# Side-chain swaps in a minibinder against a Bradyrhizobium response regulator

The target, a response regulator (possibly one domain of it) from an unclassified Bradyrhizobium: MNEAIAVLVVDDDTSIQSIVEETLSDGGFSPTVASTGEEAAILLNANSYRAIVIDVAFGRDRVRGWSVARRARAFNPALPVIYITGGNADEWAVEGVPNSILLTKPFVPTQLVTVVSQLLNAGPGPIAPETAR

The starting 74-residue minibinder: SKVYVVTMPDGRRVRITLDELRAKAAEITEPEYRPVQEELLRSVAKAKTPERARGWMELLLEYVEQVRAALAAQ

The site on the target spanned a helical stretch from Thr14 to Asp26, a loop from Lys105 to Val108, and the helical Pro109 and Thr110 just beyond. The binder faced it mainly with helix 3, helped by helix 2. All structures and outcomes here came from computation, and none was measured in a lab. Each step made one swap in the parent sequence, meaning the best design up to that point.

## Helix 3 and the Thr110 edge

The first step changed the binder's Gly55 to Trp. This helix 3 glycine had only grazed the target's Ser15, Ile16 and Ile19. Once the swap was made, the predicted interaction was undermined. No reliable bound arrangement emerged, probably because the helix lay too close to the target there to admit a large ring.

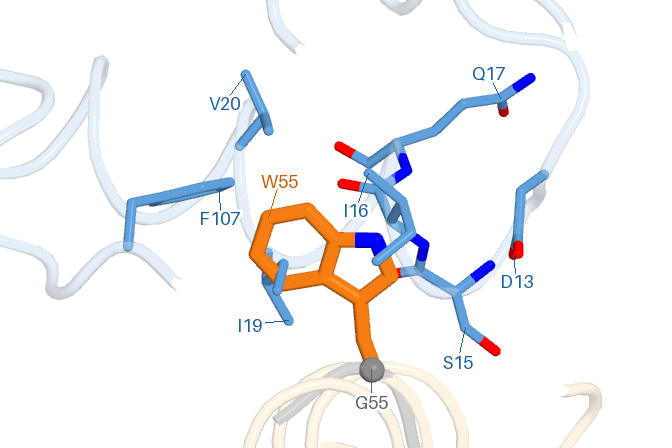
Gly55 to Trp, overlaid on the parent's pose near the target's Ser15, Ile16 and Ile19, with the old residue gray, the new one orange and the target blue. Only one of the repeated predictions is pictured each time, with dashes for its possible hydrogen bonds; the text follows the consensus of the predictions, so the two can differ.

Next came Glu39 to Phe, in binder helix 2. The glutamate had rested against the target's Val108 and Pro109 and hydrogen-bonded to Thr110. Judged against the parent sequence, the swap gave diminished predicted binding. The complex could not be modelled with confidence, and giving up a carboxylate for a nonpolar ring may have been the cause.

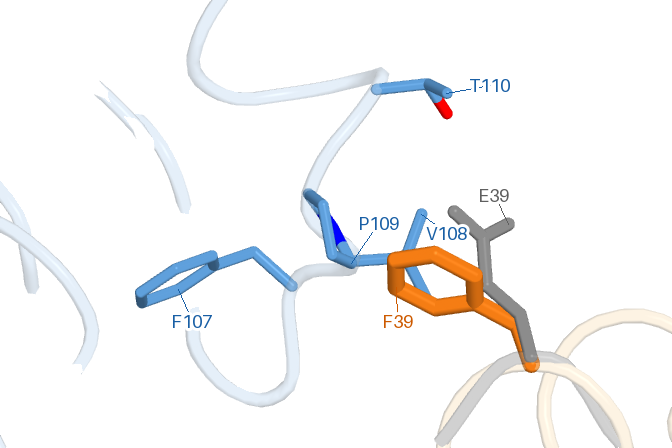
Glu39 to Phe, overlaid on the parent's pose beside the target's Val108, Pro109 and Thr110.

Changing the same Glu39 to Met put a flexible, nonpolar chain in place of that Thr110 partner. The computed verdict was a probable impairment. Again no dependable placement was found, which suggested that the missing acid group mattered more than the bulk of a ring.

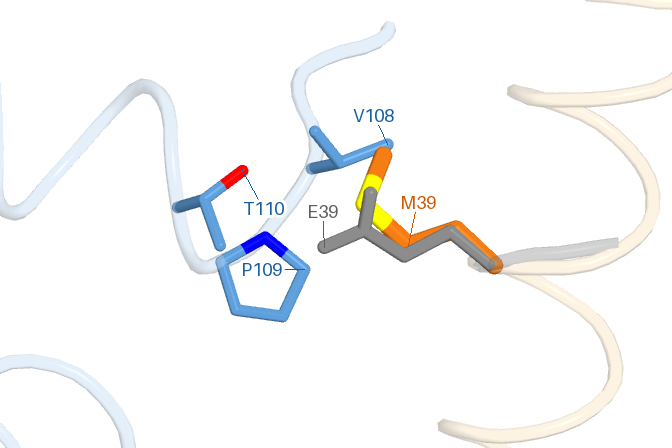
Glu39 to Met, superimposed on the parent's pose with the target's Val108, Pro109 and Thr110.

Back on helix 3, the binder's Glu62, which had just brushed the target's Lys105, was changed to Gln. Predicted affinity rose sharply, and this became the parent sequence. Gln62 settled against the target's Pro106, as did the binder's Gln66. The binder's Pro9 also reached the target's Gly86, while its Leu59 lost touch with Ile16. A neutral amide is cheaper to bury than a carboxylate, which plausibly let the helix close onto the proline.

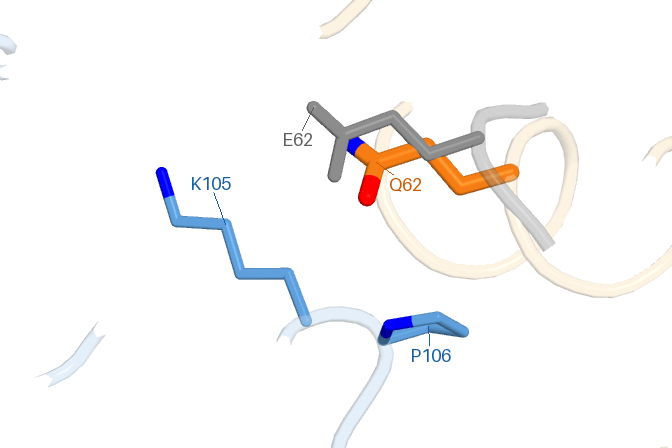
Glu62 to Gln, with the target's Lys105 and Pro106.

## The surface between Ser15 and Pro106

With Gln62 in place, the next step changed the binder's Gly55 to Val, where it skimmed the target's Ser15, Ile16 and Ile19. The modelled interaction was badly undermined. Val55 did press on Ser15 and Ile19, but the binder's Glu51 lost its backbone hydrogen bond to Ser15, its Arg52 traded packing on Ser18 for a hydrogen bond, and its Pro9 left Gly86. Even a modest side chain seemed to wedge the surfaces out of position.

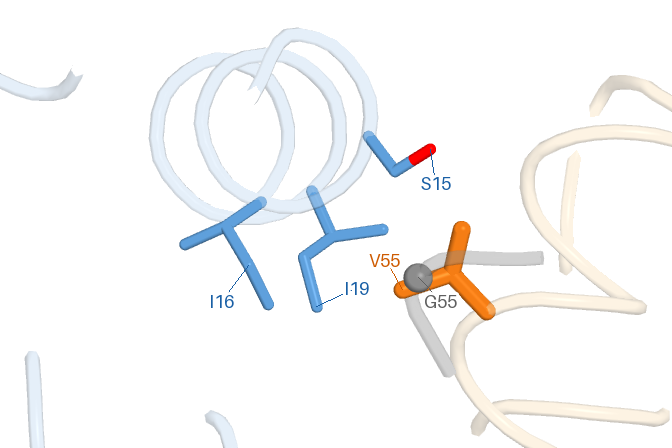
Gly55 to Val, facing the target's Ser15, Ile16 and Ile19.

The binder's Leu59, mid-helix 3, lay against the target's Ile19, Lys105, Pro106 and Phe107. Compared with the parent sequence, Leu59 to Val gave greatly diminished predicted binding. It yielded no trustworthy complex. Valine is shorter and less comfortable in a helix, so it probably left this largely nonpolar hollow underfilled.

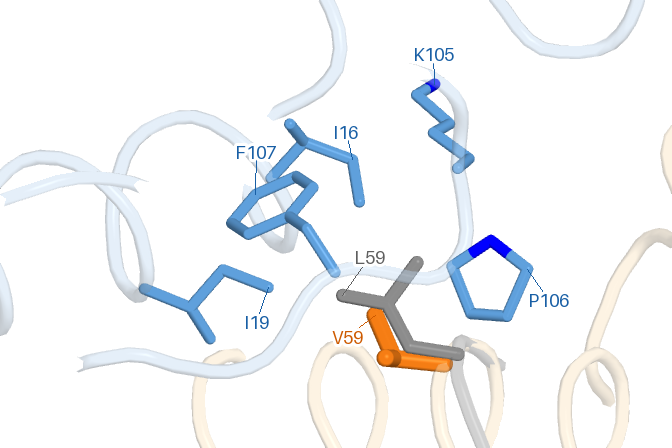
Leu59 to Val, among the target's Ile16, Ile19, Lys105, Pro106 and Phe107.

Near the start of helix 3, the binder's Glu51 was swapped to Val. Its only link had been a backbone hydrogen bond to the target's Ser15. The prediction was a probable wash, so the parent sequence stayed. Val51 kept that bond and leaned on Thr14 and Ser15. The binder's Arg52 gained a hydrogen bond to Ser18, while its Pro9 and Arg54 lost some packing. A bond made by the main chain presumably cared little about the side chain.

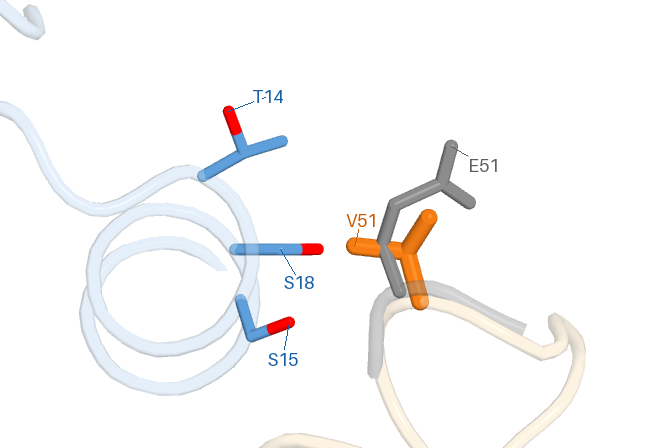
Glu51 to Val, next to the target's Thr14, Ser15 and Ser18.

## The rim: Thr110, Lys105 and Asp13

In the parent sequence, the binder's Glu39 now hydrogen-bonded to both the side chain and backbone of the target's Thr110, while resting on Val108 and Pro109. With Glu39 to Gln, predicted affinity decreased. Gln39 kept all those contacts and added packing on Thr110, so the contacts did not explain the drop. All three replacements had removed the negative charge, which may have mattered in itself.

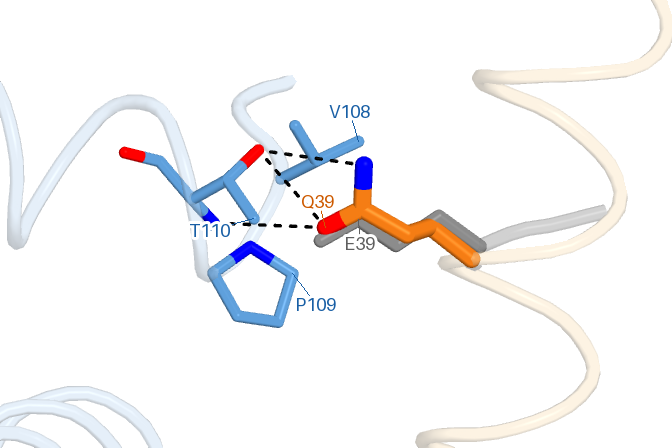
Glu39 to Gln, with the target's Val108, Pro109 and Thr110.

Farther along helix 3, the binder's Gln66 hydrogen-bonded to the backbone of the target's Lys105 and touched Pro106. Once Gln66 to Phe was made, the predicted interaction was severely weakened. No convincing bound structure resulted. Phenylalanine could not make that hydrogen bond, and its rigid ring may also have crowded the loop.

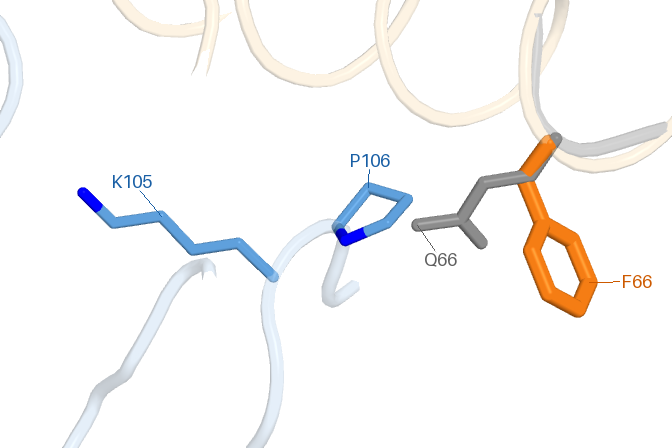
Gln66 to Phe, overlaid on the parent's pose by the target's Lys105 and Pro106.

The binder's Glu58, also in helix 3, sat near the like charge of the target's Asp13. Against the parent sequence, Glu58 to Lys gave much poorer predicted binding. Lys58 did form a salt bridge with Asp13. However, the binder's Glu51 rearranged its contacts around Thr14 and Ser15, its Arg52 came off Ile19, and its Pro9 came off Gly86. The new pair may have pulled the helix askew, though these shifts did not clearly account for so large a loss.

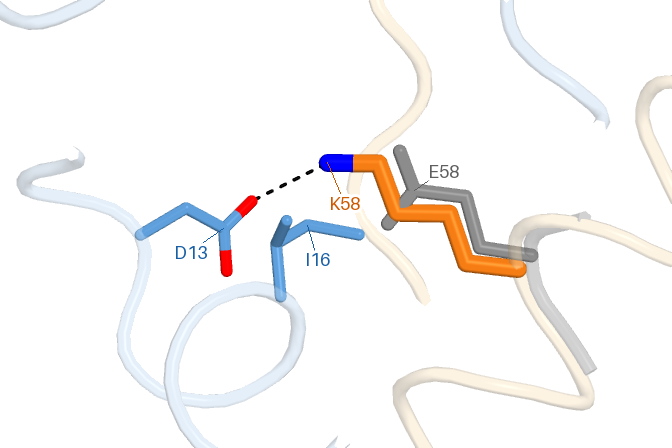
Glu58 to Lys, near the target's Asp13 and Ile16.

## Around Ile19 and Glu22

The following step changed the binder's Leu59 to Trp, in the hollow formed by the target's Ile19, Lys105, Pro106 and Phe107. The computed result was a probable severe impairment. The binder could not be placed reliably, and the fused double ring was likely too wide for the space.

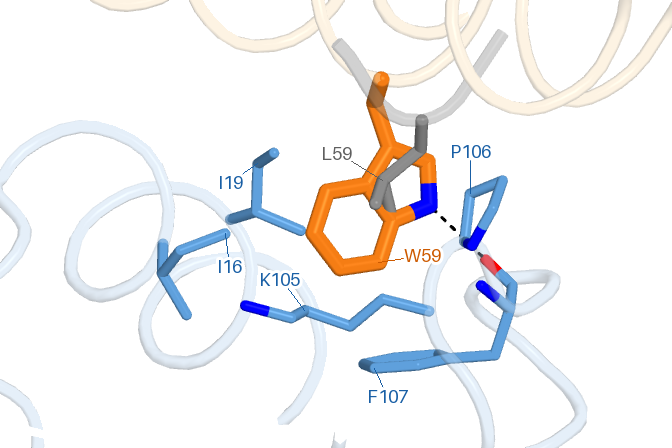
Leu59 to Trp, among the target's Ile16, Ile19, Lys105, Pro106 and Phe107.

The binder's Arg52, early in helix 3, lay across the target's Ser18, Ile19 and Glu22 and formed a salt bridge with Glu22. With Arg52 to Leu, expected affinity fell steeply. Leu52 still touched Ser18 and Glu22, but offered the acid no polar partner. The binder's Trp56 also lost a hydrogen bond to Glu22, and its Pro9 and Arg54 lost packing. Covering a carboxylate with hydrocarbon was probably costly.

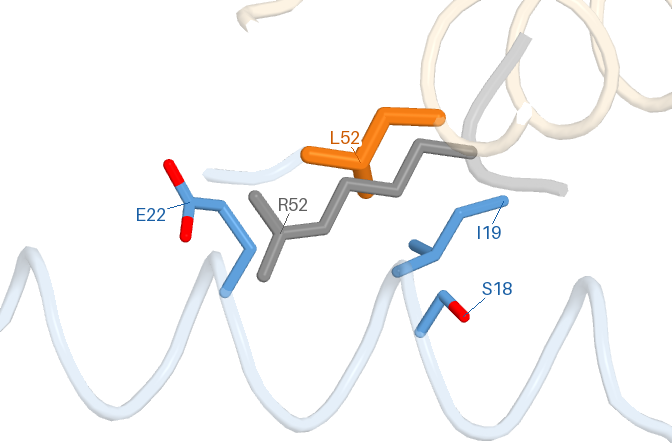
Arg52 to Leu, facing the target's Ser18, Ile19 and Glu22.

Next the binder's Glu51, tied through its backbone to the target's Ser15, was changed to Gln. The predicted interaction was preserved at about the parent's level, and the swap was not kept. Gln51 retained that bond, added one to the backbone of Thr14, and touched Thr14, Ser15 and Ser18. As with valine, extra contacts at this edge appeared to count for little.

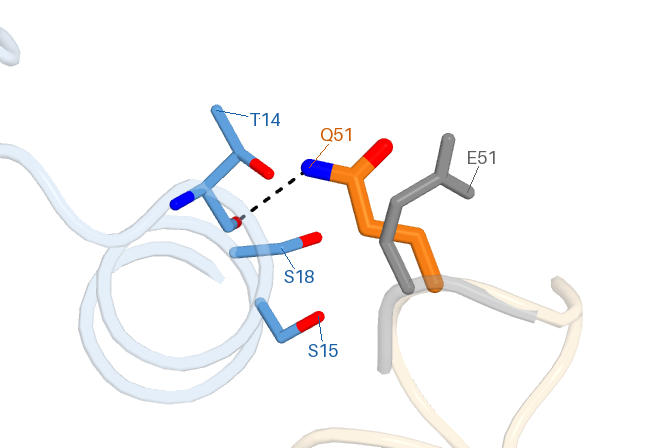
Glu51 to Gln, beside the target's Thr14, Ser15 and Ser18.

Gly55 to Gln put a flexible polar chain where the binder had lightly met the target's Ser15, Ile16 and Ile19. Relative to the parent sequence, it gave far weaker predicted binding. No credible complex emerged. Aromatic, branched and polar replacements had now all lost ground, pointing to a simple lack of room.

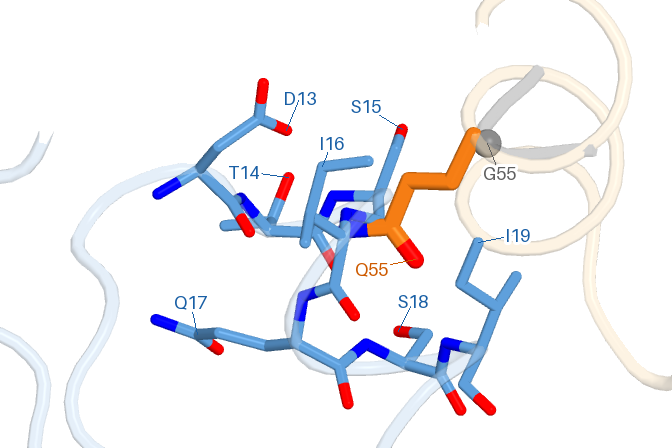
Gly55 to Gln, superimposed on the parent's pose near the target's Ser15, Ile16 and Ile19.

Another step changed the binder's Leu59 to Tyr, against the target's Ile19, Lys105, Pro106 and Phe107. The prediction was a probable large impairment. The bound arrangement was again uncertain. Tyrosine's hydroxyl may have reached too deep, or been buried without a hydrogen-bond partner.

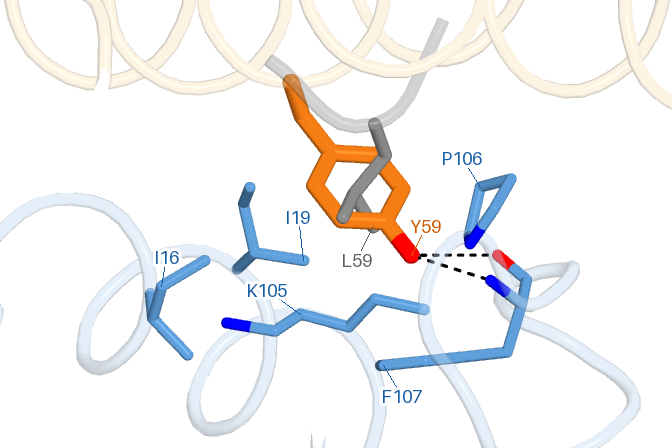
Leu59 to Tyr, with the target's Ile16, Ile19, Lys105, Pro106 and Phe107.

The binder's Arg52, with its salt bridge to the target's Glu22 and its packing on Ser18 and Ile19, was then swapped to Ser. Predicted affinity increased, and Ser52 joined Gln62 in the parent sequence. The serine touched all three residues and hydrogen-bonded to Glu22. The binder's loop residue Lys48 now rested on Glu22, bonded to it through its backbone, and formed a salt bridge with the target's Asp26. The binder's Pro9 left Gly86, and its Glu51 and Arg54 each lost a contact with Ser15. A small polar residue apparently satisfied Glu22 while making room for the loop.

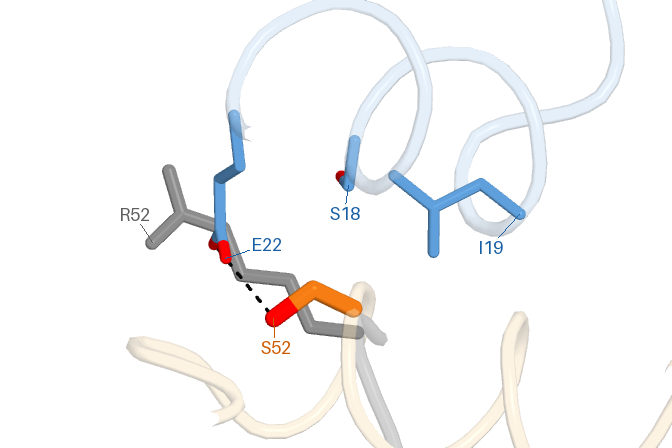
Arg52 to Ser, facing the target's Ser18, Ile19 and Glu22.

## Both sides of Ile16

Glu58 to Gln removed the binder's negative charge beside the target's Asp13. Once it was made, the modelled interaction remained about the same, and the parent sequence was retained. Gln58 only grazed Asp13, Ser15 and Ile16. Since neither neutralizing nor reversing the charge had helped, the repulsion was probably minor.

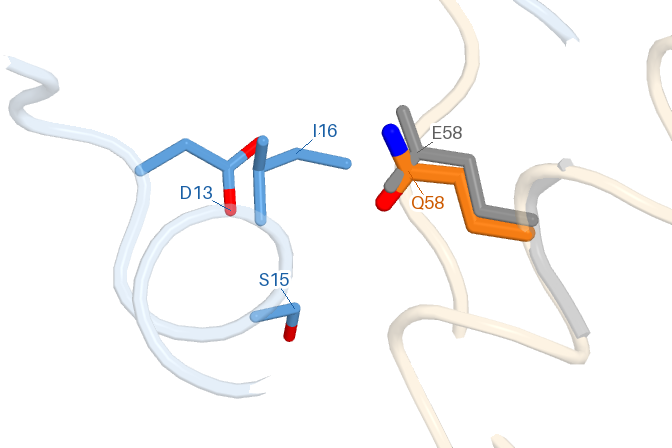
Glu58 to Gln, near the target's Asp13, Ser15 and Ile16.

The binder's Leu59, still seated on the target's Ile19, Lys105, Pro106 and Phe107, was changed to Phe. Judged against the parent sequence, this gave improved predicted binding, and it was carried forward. Phe59 kept those contacts and reached Ile16 as well, while the binder's Thr49 gained a hydrogen bond to the target's Glu22. The plain ring seemed to fill the hollow without tryptophan's width or tyrosine's hydroxyl.

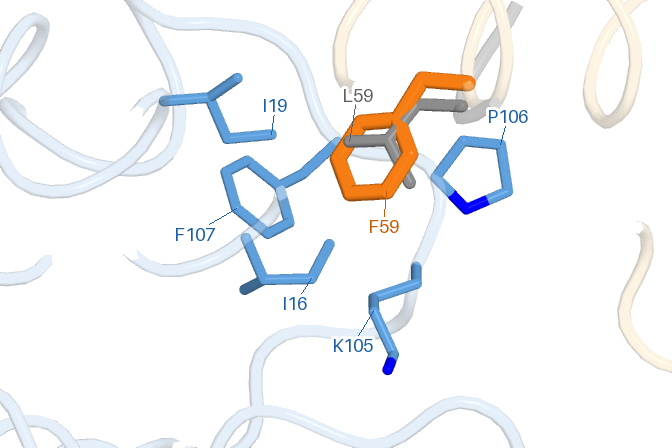
Leu59 to Phe, among the target's Ile16, Ile19, Lys105, Pro106 and Phe107.

Ser52 to Phe replaced the binder residue that touched the target's Ser18 and Ile19 and hydrogen-bonded to Glu22. The computed verdict was a probable major impairment. No dependable complex was obtained. Like leucine, the ring had nothing polar to offer Glu22, and it may also have crowded the binder's neighboring loop.

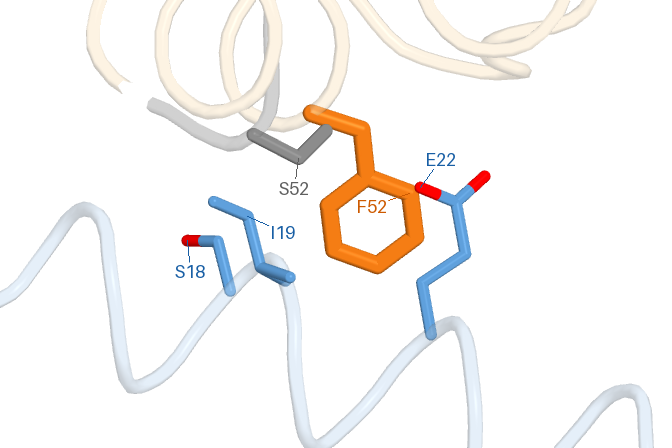
Ser52 to Phe, overlaid on the parent's pose with the target's Ser18, Ile19 and Glu22.

## The whole interface

The best design carried Glu62 to Gln, Arg52 to Ser and Leu59 to Phe. It was predicted to bind far better than the start, with a confidently modelled interface.

Its sequence: SKVYVVTMPDGRRVRITLDELRAKAAEITEPEYRPVQEELLRSVAKAKTPESARGWMEFLLQYVEQVRAALAAQ

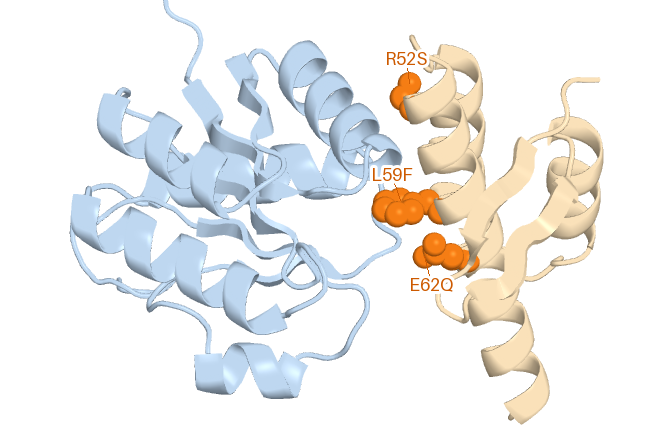
The whole final complex, with the target pale blue, the binder pale orange and the side chains that differ from the start as orange spheres.

The predictions favored a closely fitted nonpolar center. Phe at binder position 59 suited the hollow between the target's Ile16, Ile19 and Lys105 to Phe107, Leu was second best, and Val, Trp and Tyr were poor. Position 55 was best left as Gly. The binder's Trp56, Leu40 and Tyr63 added packing on the target's Ile19, Pro106, Val108 and Pro109, though they were never varied.

Around that center, the predictions favored polar side chains: Gln at binder positions 62 and 66 over the target's Pro106, Glu at 39 beside Thr110, and a small hydrogen-bonding Ser at 52, with Lys48 and Thr49 helping to engage the target's Glu22 and Asp26. Binder position 51 was tolerant, and 58 accepted Glu or Gln. The things to avoid were bulk at 55, nonpolar residues at 39, 52 or 66, and Lys at 58, however attractive its salt bridge looked.